Designing a nanobody against a Roadblock/LAMTOR2 domain-containing protein from Ferroglobus

Target sequence: MRSKIAGILEPIAEDEAIAGVVLYRIDGTLIYSKLKRDPKLVLALHNLEEQIKSMLYYIFTRNLKDSVIETADFRFDLRPISKTLVLGIIYYPSHYHKLDVDIKTIINNLRSYLF

Starting nanobody, numbered sequentially along its chain: EVQLVESGGGLVQPGGSLRLSCAASGRTDSLQIMAWFRQAPGQEREFVAGIVLLQGTTLYADSVRGRFTNSRDNSKNTLYLQMNSLRAEDTAVYYCAADSTFVLDEPSDPSEYEYWGQGTLVTVSS

Structure prediction before any mutation:
């Protein structure tokens, strides 16, 4: 099973409106990551590390459905895809109108592969 | 494009130590994983150690756990492999590898890495 997760998520990660895609286990363990080449994105993820961990904790303990962190440069959309996995989709807010990928279908494909 | 250059290889006695360096240059901002592989003559490339760049998490092959330490400097452009308690079976060409996609289940598969250095020879011999 070579990178089936990566193959399923690649269309999201390559979309012009998307800065990156991450998949977390609910305990904070990184399962998958692919980011565009952007030093601001790496810095933003570093600066938000504790906030992301806190959000994963609340998703688990409070059964949150969708959680969003938005900065000047990026929108971090954290979506539980199961009780133990959270998909993070990172958008460029200024490019939102250019979103071309069918995120819902790709998430359904990922669930079908994993569960 | 990303370029990787290894250094620090050489001849060392059993029980000795070496520190390998891998300098990364070019478009390194999107890298998600960096790793060391090694290849002895007549063998396939073998995963040695990796680092998940977003979280700093280190991964080790069982054969080197406790003896080798993977780390990187504050600039995050140089990966180090500290090799202690070296044995004859550690003799190999050591390669640095990197990729812009990380998947937890497959860091040991060489085909998952787009970028490779040219290698540095480590010889452990009396």
């Amino acid at each position: 099973m070579r990178s089936k997760i990566a193959g399923i998520l690649e269309p999201i990660a390559e979309d012009e409106a998307i800065a990156g895609v991450v998949l977390y286990r609910i305990d904070g363990t990184l399962i998958y990551s692919k980011l565009k080449r952007d030093p601001k994105l790496v810095l933003a993820l570093h600066n938000l590390e504790e906030q992301i961990k806190s959000m994963l904790y609340y998703i688990f303990t409070r059964n949150l459905k969708d959680s969003v962190i938005e900065t000047a440069d990026f929108r971090f959309d954290l979506r539980p895809i199961s009780k133990t996995l959270v998909l993070g989709i990172i958008y460029y807010p200024s490019h939102y109108h250019k979103l071309d990928v069918d995120i819902k279908t790709i998430i359904n494909n990922l669930r079908s592969y994993l569960f | 494009e990303v370029q990787l250059v290894e250094s620090g290889g050489g001849l060392v006695q059993p029980g000795g130590s070496l520190r390998l360096s891998c300098a990364a240059s070019g478009r390194t901002d999107s890298l998600q994983i960096m790793a060391w592989f090694r290849q002895a003559p007549g063998q396939e490339r073998e995963f040695v150690a990796g680092i998940v760049l977003l979280q700093g998490t280190t991964l080790y092959a069982d054969s080197v756990r406790g003896r080798f330490t993977n780390s990187r400097d504050n600039s995050k452009n140089t990966l180090y492999l500290q090799m202690n308690s070296l044995r004859a079976e550690d003799t190999a060409v050591y390669y640095c590898a990197a990729d812009s996609t990380f998947v937890l289940d497959e860091p040991s598969d060489p085909s998952e890495y787009e970028y490779w250095g040219q290698g540095t020879l480590v010889t452990v011999s009396s």

All structures and changes in binding described here are computer predictions, not laboratory measurements.

1. What does L104A do to the starting design, our first reference? The binder's Leu104, in CDR3, rests against target Ile31 and shares a backbone hydrogen bond with it. The variant ranks higher and becomes the reference. Ala104 keeps both interactions, and binder Glu112 gains a hydrogen bond to the backbone of target Ser3. Backbone pairing needs no long side chain, so leucine's extra bulk is probably unnecessary here.

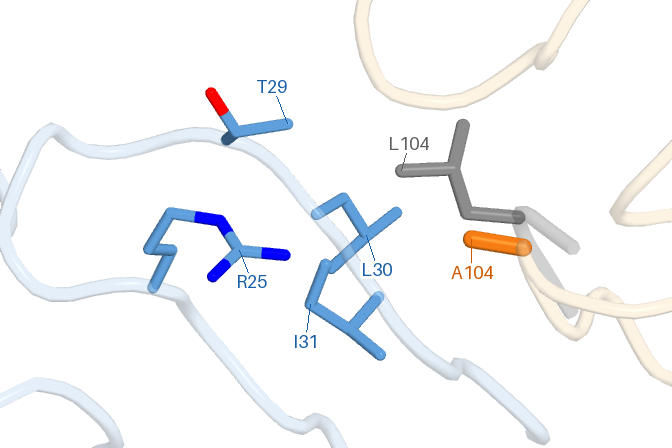
L104A near target Arg25, Thr29, Leu30 and Ile31, with the old side chain in gray, the new one in orange and target residues in blue. The close-ups each come from a single predicted structure, whose polar contacts are dashed; the discussion ignores those that don't recur across predictions.

2. How do Q32L and F102V fare together? In the binder's CDR1, Gln32 hydrogen-bonds to target Ser33 and touches Leu35. In CDR3, Phe102 lies against target Leu30 and Ile31 and pairs its backbone with Ser33. The result is a large predicted loss, and the reference stays. The variant cannot be placed reliably on the target, so its contacts are unknown. Removing a polar amide or a broad aromatic ring could each be responsible.

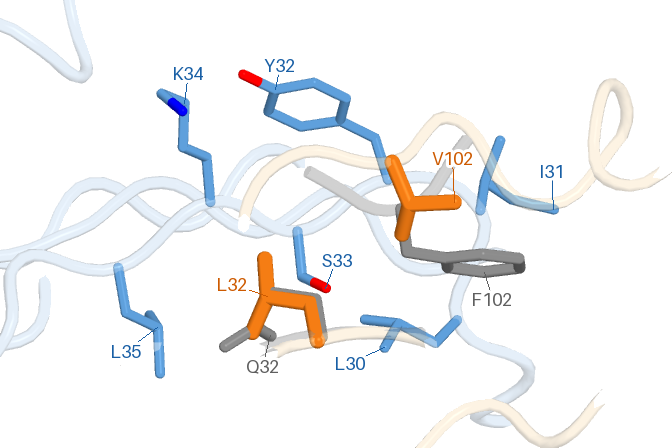
Q32L and F102V laid onto the reference pose, beside the target stretch from Leu30 to Leu35.

3. What follows from L54R with F102I? The binder's Leu54, in CDR2, sits among target Leu30, Leu35 and Leu45, while Phe102 covers target Leu30 and Ile31. This pair ranks far lower and is dropped. Arg54 forms a salt bridge with target Glu49 but, of those leucines, touches only Leu45. Ile102 keeps the backbone bond to target Ser33 and loses the close fit against Ile31. The salt bridge probably cannot repay the disrupted hydrophobic packing, though the cost cannot be divided between the substitutions.

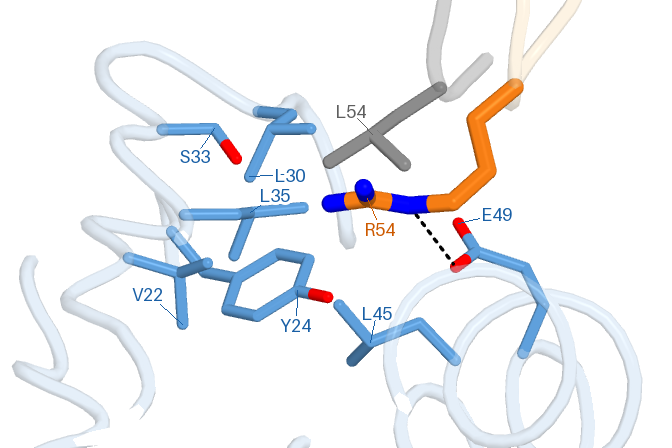
L54R among target residues including Leu30, Leu35, Leu45 and Glu49.

4. What about F102P with E106G? Both are in the binder's CDR3, where Phe102 pairs its backbone with target Ser33 and Glu106 leans on target Ser3. They are expected to reduce affinity sharply, so neither is kept. No dependable bound arrangement emerges. Proline is a plausible culprit, since it removes the aromatic ring, restricts the backbone and has no amide hydrogen to donate in strand pairing.

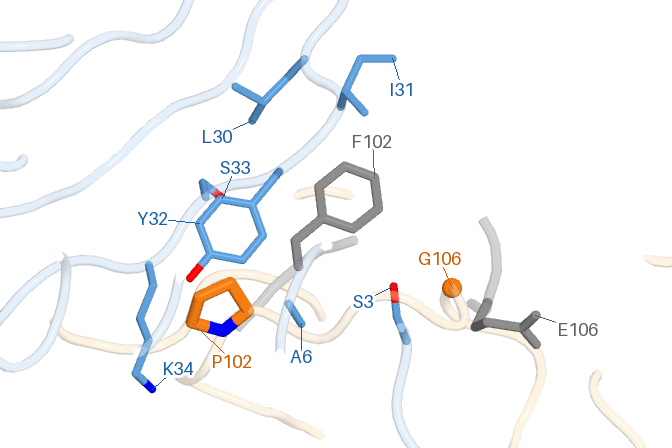
F102P and E106G laid onto the reference pose, near target Ser3, Leu30, Ile31 and Ser33.

5. What does L54Y do on its own? The binder's Leu54 contacts the hydrophobic patch of target Leu30, Leu35 and Leu45. The variant ranks much lower, leaving the reference unchanged. Tyr54 reaches target Val22 and hydrogen-bonds to Tyr24, but it loses Leu35, and neighboring binder Gln55 loses its bond to the backbone of target Leu30. This lone substitution suggests that the patch is sensitive to shape, with a rigid ring gaining new partners at the expense of the existing fit.

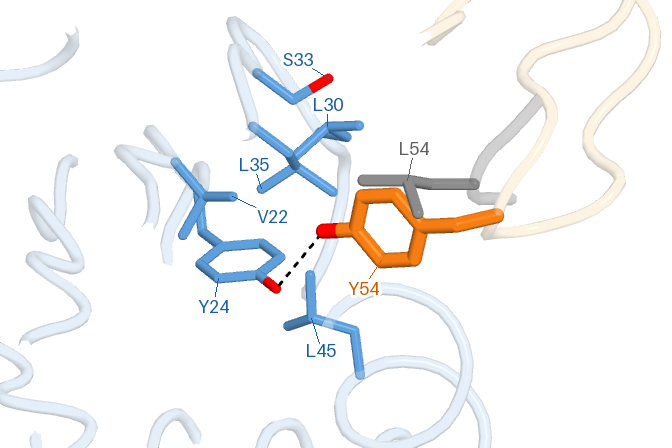
L54Y with target Val22, Tyr24, Leu30, Ser33, Leu35 and Leu45.

6. How does the binder respond to S100Q and V103F in CDR3? Its Ser100 hydrogen-bonds to target Lys34, and Val103 nestles against target Ser3, Ile5 and Tyr32. The combination is expected to hurt considerably and is set aside. Gln100 only grazes the target, while Phe103 spreads across target Arg2, Ile5, Ile31 and Tyr32. Binder Thr101 loses its hold on target Lys34, and binder Glu112 its bond to target Ser3. The larger ring may push the loop out of position, although Gln100 could contribute.

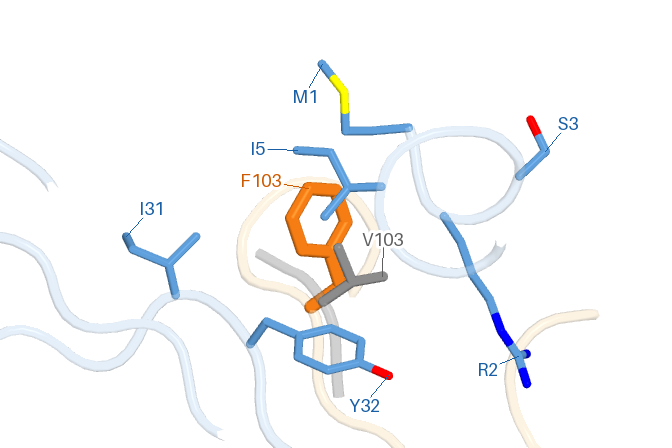
V103F beside target residues including Arg2, Ser3, Ile5, Ile31 and Tyr32.

7. What happens when R27M accompanies E106G? The binder's Arg27, in CDR1, lies against target Arg37, which carries the same charge, and Glu106 touches target Ser3. This is a predicted gain, and both substitutions enter the reference. Met27 still contacts target Arg37, Gly106 makes no lasting contact, and binder Phe102 now also meets target Tyr32. Relief of charge repulsion is a likely reason, though the glycine's share is unknown. Its presence here also points to proline as the main problem in variant 4.

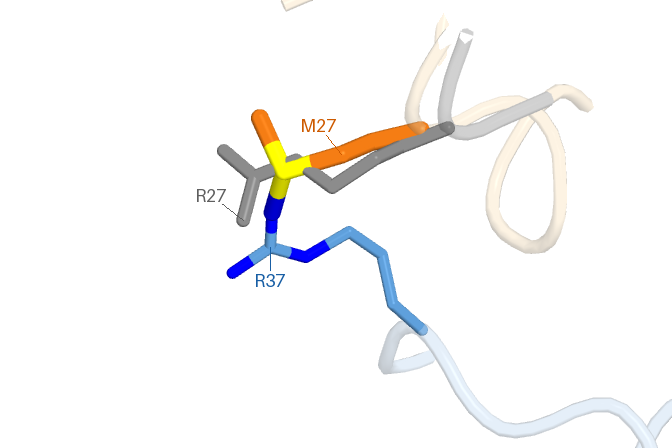
R27M next to target Arg37.

8. Where do L54I and G106N lead? The binder's Leu54 touches target Leu30, Leu35 and Leu45, whereas Gly106 has no steady partner. The variant ranks far lower and is not adopted. Ile54 retains target Leu30 and Leu35 but misses Leu45, Asn106 finds no partner either, and binder Phe102 loses target Tyr32. Isoleucine branches closer to the backbone than leucine and may fit the patch poorly. An effect of Asn106 on the loop's shape cannot be excluded.

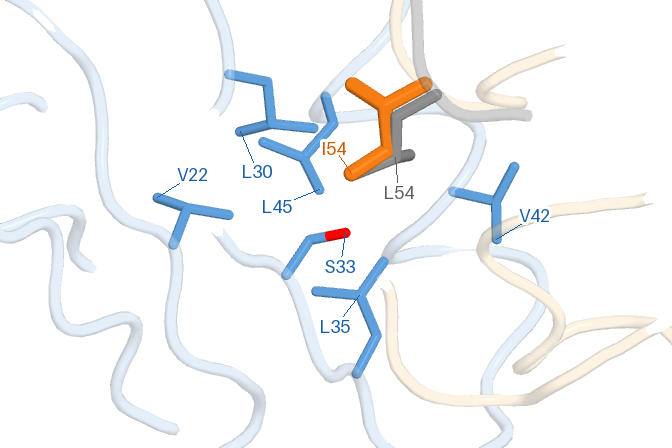
L54I among target residues including Leu30, Leu35, Val42 and Leu45.

9. What is the effect of Q32L with S100G? The binder's Gln32 and Ser100 hydrogen-bond to target Ser33 and Lys34, respectively. A large predicted loss follows, and the reference holds. Leu32 lies along target Ser33, Lys34 and Leu35 but cannot make the side-chain hydrogen bond, and Gly100 scarcely reaches the target. Binder Met27 loses target Arg37, and a new salt bridge from binder Glu112 to target Arg2 does not rescue the design. Q32L also appears in variant 2, which suggests that the amide matters, though neither variant isolates it.

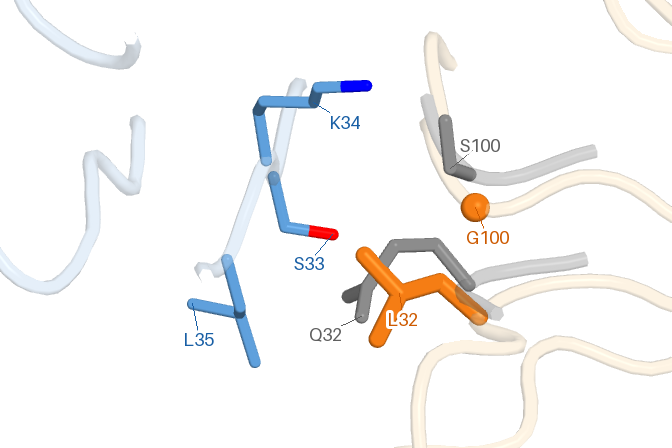
Q32L and S100G beside target Ser33, Lys34 and Leu35.

10. How does A104D compare with the reference? The binder's Ala104 touches target Ile31 and pairs with its backbone. The variant ranks about level, so alanine stays. Asp104 preserves those interactions and adds a salt bridge to target Arg25. Binder Asp105 gains a hydrogen bond to target Ser3, while binder Val103 loses target Tyr32. The gains may be offset by that loss and by the cost of stripping water from charged groups.

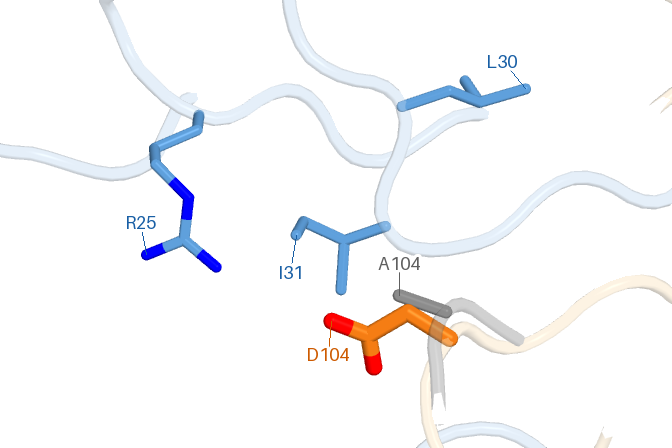
A104D with target Arg25, Leu30 and Ile31.

11. What comes of S100I with V103S? The binder's Ser100 hydrogen-bonds to target Lys34, and in the current reference Val103 contacts target Ala6 and Tyr32. Predicted affinity is essentially unchanged, and the pair is not carried forward. Ile100 rests against target Lys34, and Ser103 hydrogen-bonds to target Ser3. Binder Thr101 loses its hydrogen bond to Lys34, while binder Asp105 gains bonds to target Ser3 and the Lys4 backbone. Gains and losses may cancel, and the hydrogen bonds to Lys34 appear replaceable.

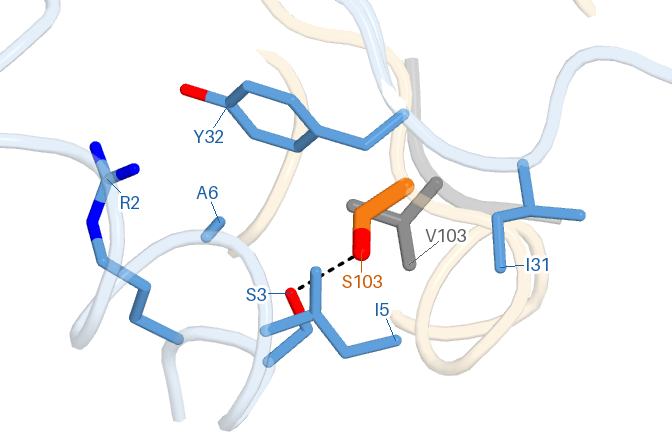
V103S near target residues including Ser3, Ile5, Ala6 and Tyr32.

12. How do D29F and S100E perform? The binder's Asp29, in CDR1, touches target Arg37 and Pro39, and Ser100 bonds to target Lys34. Together they are expected to enhance affinity, and this variant becomes the reference. Phe29 lies across target Arg37, Asp38 and Pro39, while Glu100 forms a salt bridge with Arg37. Binder Val103 gains target Ile5, although binder Leu54 loses target Leu35 and binder Phe102 loses target Tyr32. Broader coverage of the target loop and a complementary charge could both help, and their contributions cannot be separated.

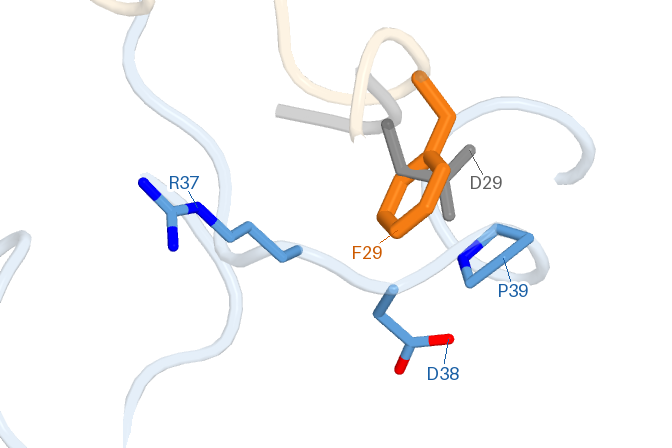
D29F beside target Arg37, Asp38 and Pro39.

13. What do V52L and A104I bring? The binder's Val52, in CDR2, only brushes target Leu30, and Ala104 pairs with target Ile31. The variant ranks lower, so both are discarded. Leu52 has no persistent target contact, Ile104 keeps the interactions alanine already makes, and binder Gln55 loses its bond to the backbone of target Leu30. Leu52 may disturb CDR2, or bulk at position 104 may be unfavorable, as variant 1 suggests.

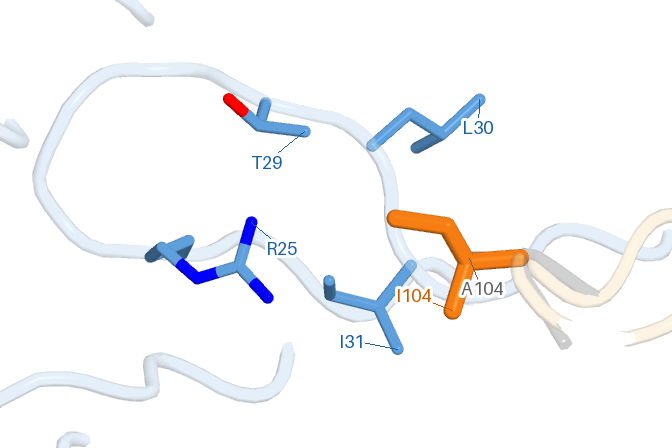
A104I near target Arg25, Thr29, Leu30 and Ile31.

14. What results from T101L with F102L? The binder's Thr101 touches target Tyr32 and hydrogen-bonds to Lys34, while Phe102 lies on target Leu30 and Ile31. The pair is expected to hurt badly, and the reference is retained. Leu101 contacts target Arg2, Ala6, Tyr32 and Lys34 but gives up the hydrogen bond. Leu102 keeps phenylalanine's partners and adds target Tyr32, while binder Val103 loses target Ile5. The wider contact evidently does not compensate, perhaps because the loop fits the target strand less closely.

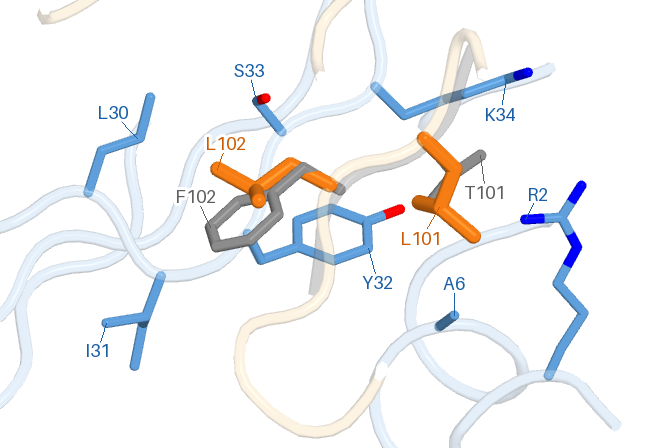
T101L and F102L near target residues including Leu30, Ile31, Tyr32 and Lys34.

15. How does S30D fare alongside F102L? The binder's Ser30, in CDR1, touches target Arg37, and Phe102 contacts target Leu30 and Ile31 while pairing with Ser33. This variant ranks far below the reference and is not kept. Asp30 gains a salt bridge to target Arg37, Leu102 keeps the backbone bond, and binder Val103 again loses target Ile5. The contacts alone do not explain so large a drop. F102L is shared with variant 14, making loss of the flat aromatic ring the likeliest cause, though it is never tested alone.

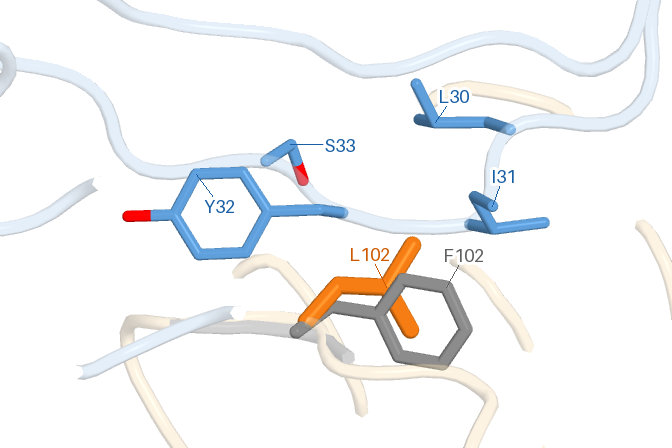
F102L with target Leu30, Ile31, Tyr32 and Ser33.

The best design is variant 12, which carries R27M, D29F, S100E, L104A and E106G. It ranks far higher than the starting nanobody, and its interface is predicted with confidence.

Final sequence: EVQLVESGGGLVQPGGSLRLSCAASGMTFSLQIMAWFRQAPGQEREFVAGIVLLQGTTLYADSVRGRFTNSRDNSKNTLYLQMNSLRAEDTAVYYCAADETFVADGPSDPSEYEYWGQGTLVTVSS

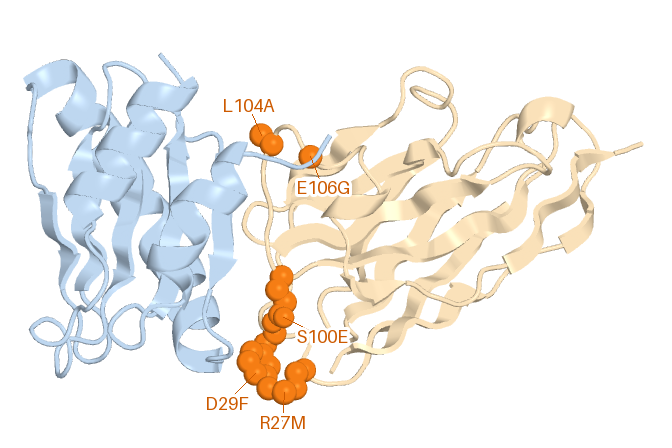
The final complex, with the target in pale blue, the binder in pale orange and side chains that differ from the start as orange spheres.

The predictions favor a binder whose CDR3 pairs with the target strand, from binder positions 102 and 104 to target Ser33 and Ile31. They favor phenylalanine at 102, since every variant replacing it ranks far lower, albeit always with a second substitution. At 104, alanine or aspartate does well, and larger hydrophobic residues show no advantage. Modest side chains, threonine at 101 and valine at 103, suit the surface around target Tyr32.

Near target Leu30 and Leu45, the predictions favor leucine at binder position 54, with Gln55 bonding to the target backbone, while binder Gln32 supplies a polar partner for target Ser33. Around target Arg37, the preferred binder combination is neutral Met27, aromatic Phe29 and acidic Glu100.

The changes to avoid are tyrosine at binder position 54 and, less certainly, arginine or isoleucine there, leucine at 32, a bulky ring at 103 and a positive charge beside target Arg37. An added salt bridge is not expected to make up for disturbing the hydrophobic fit.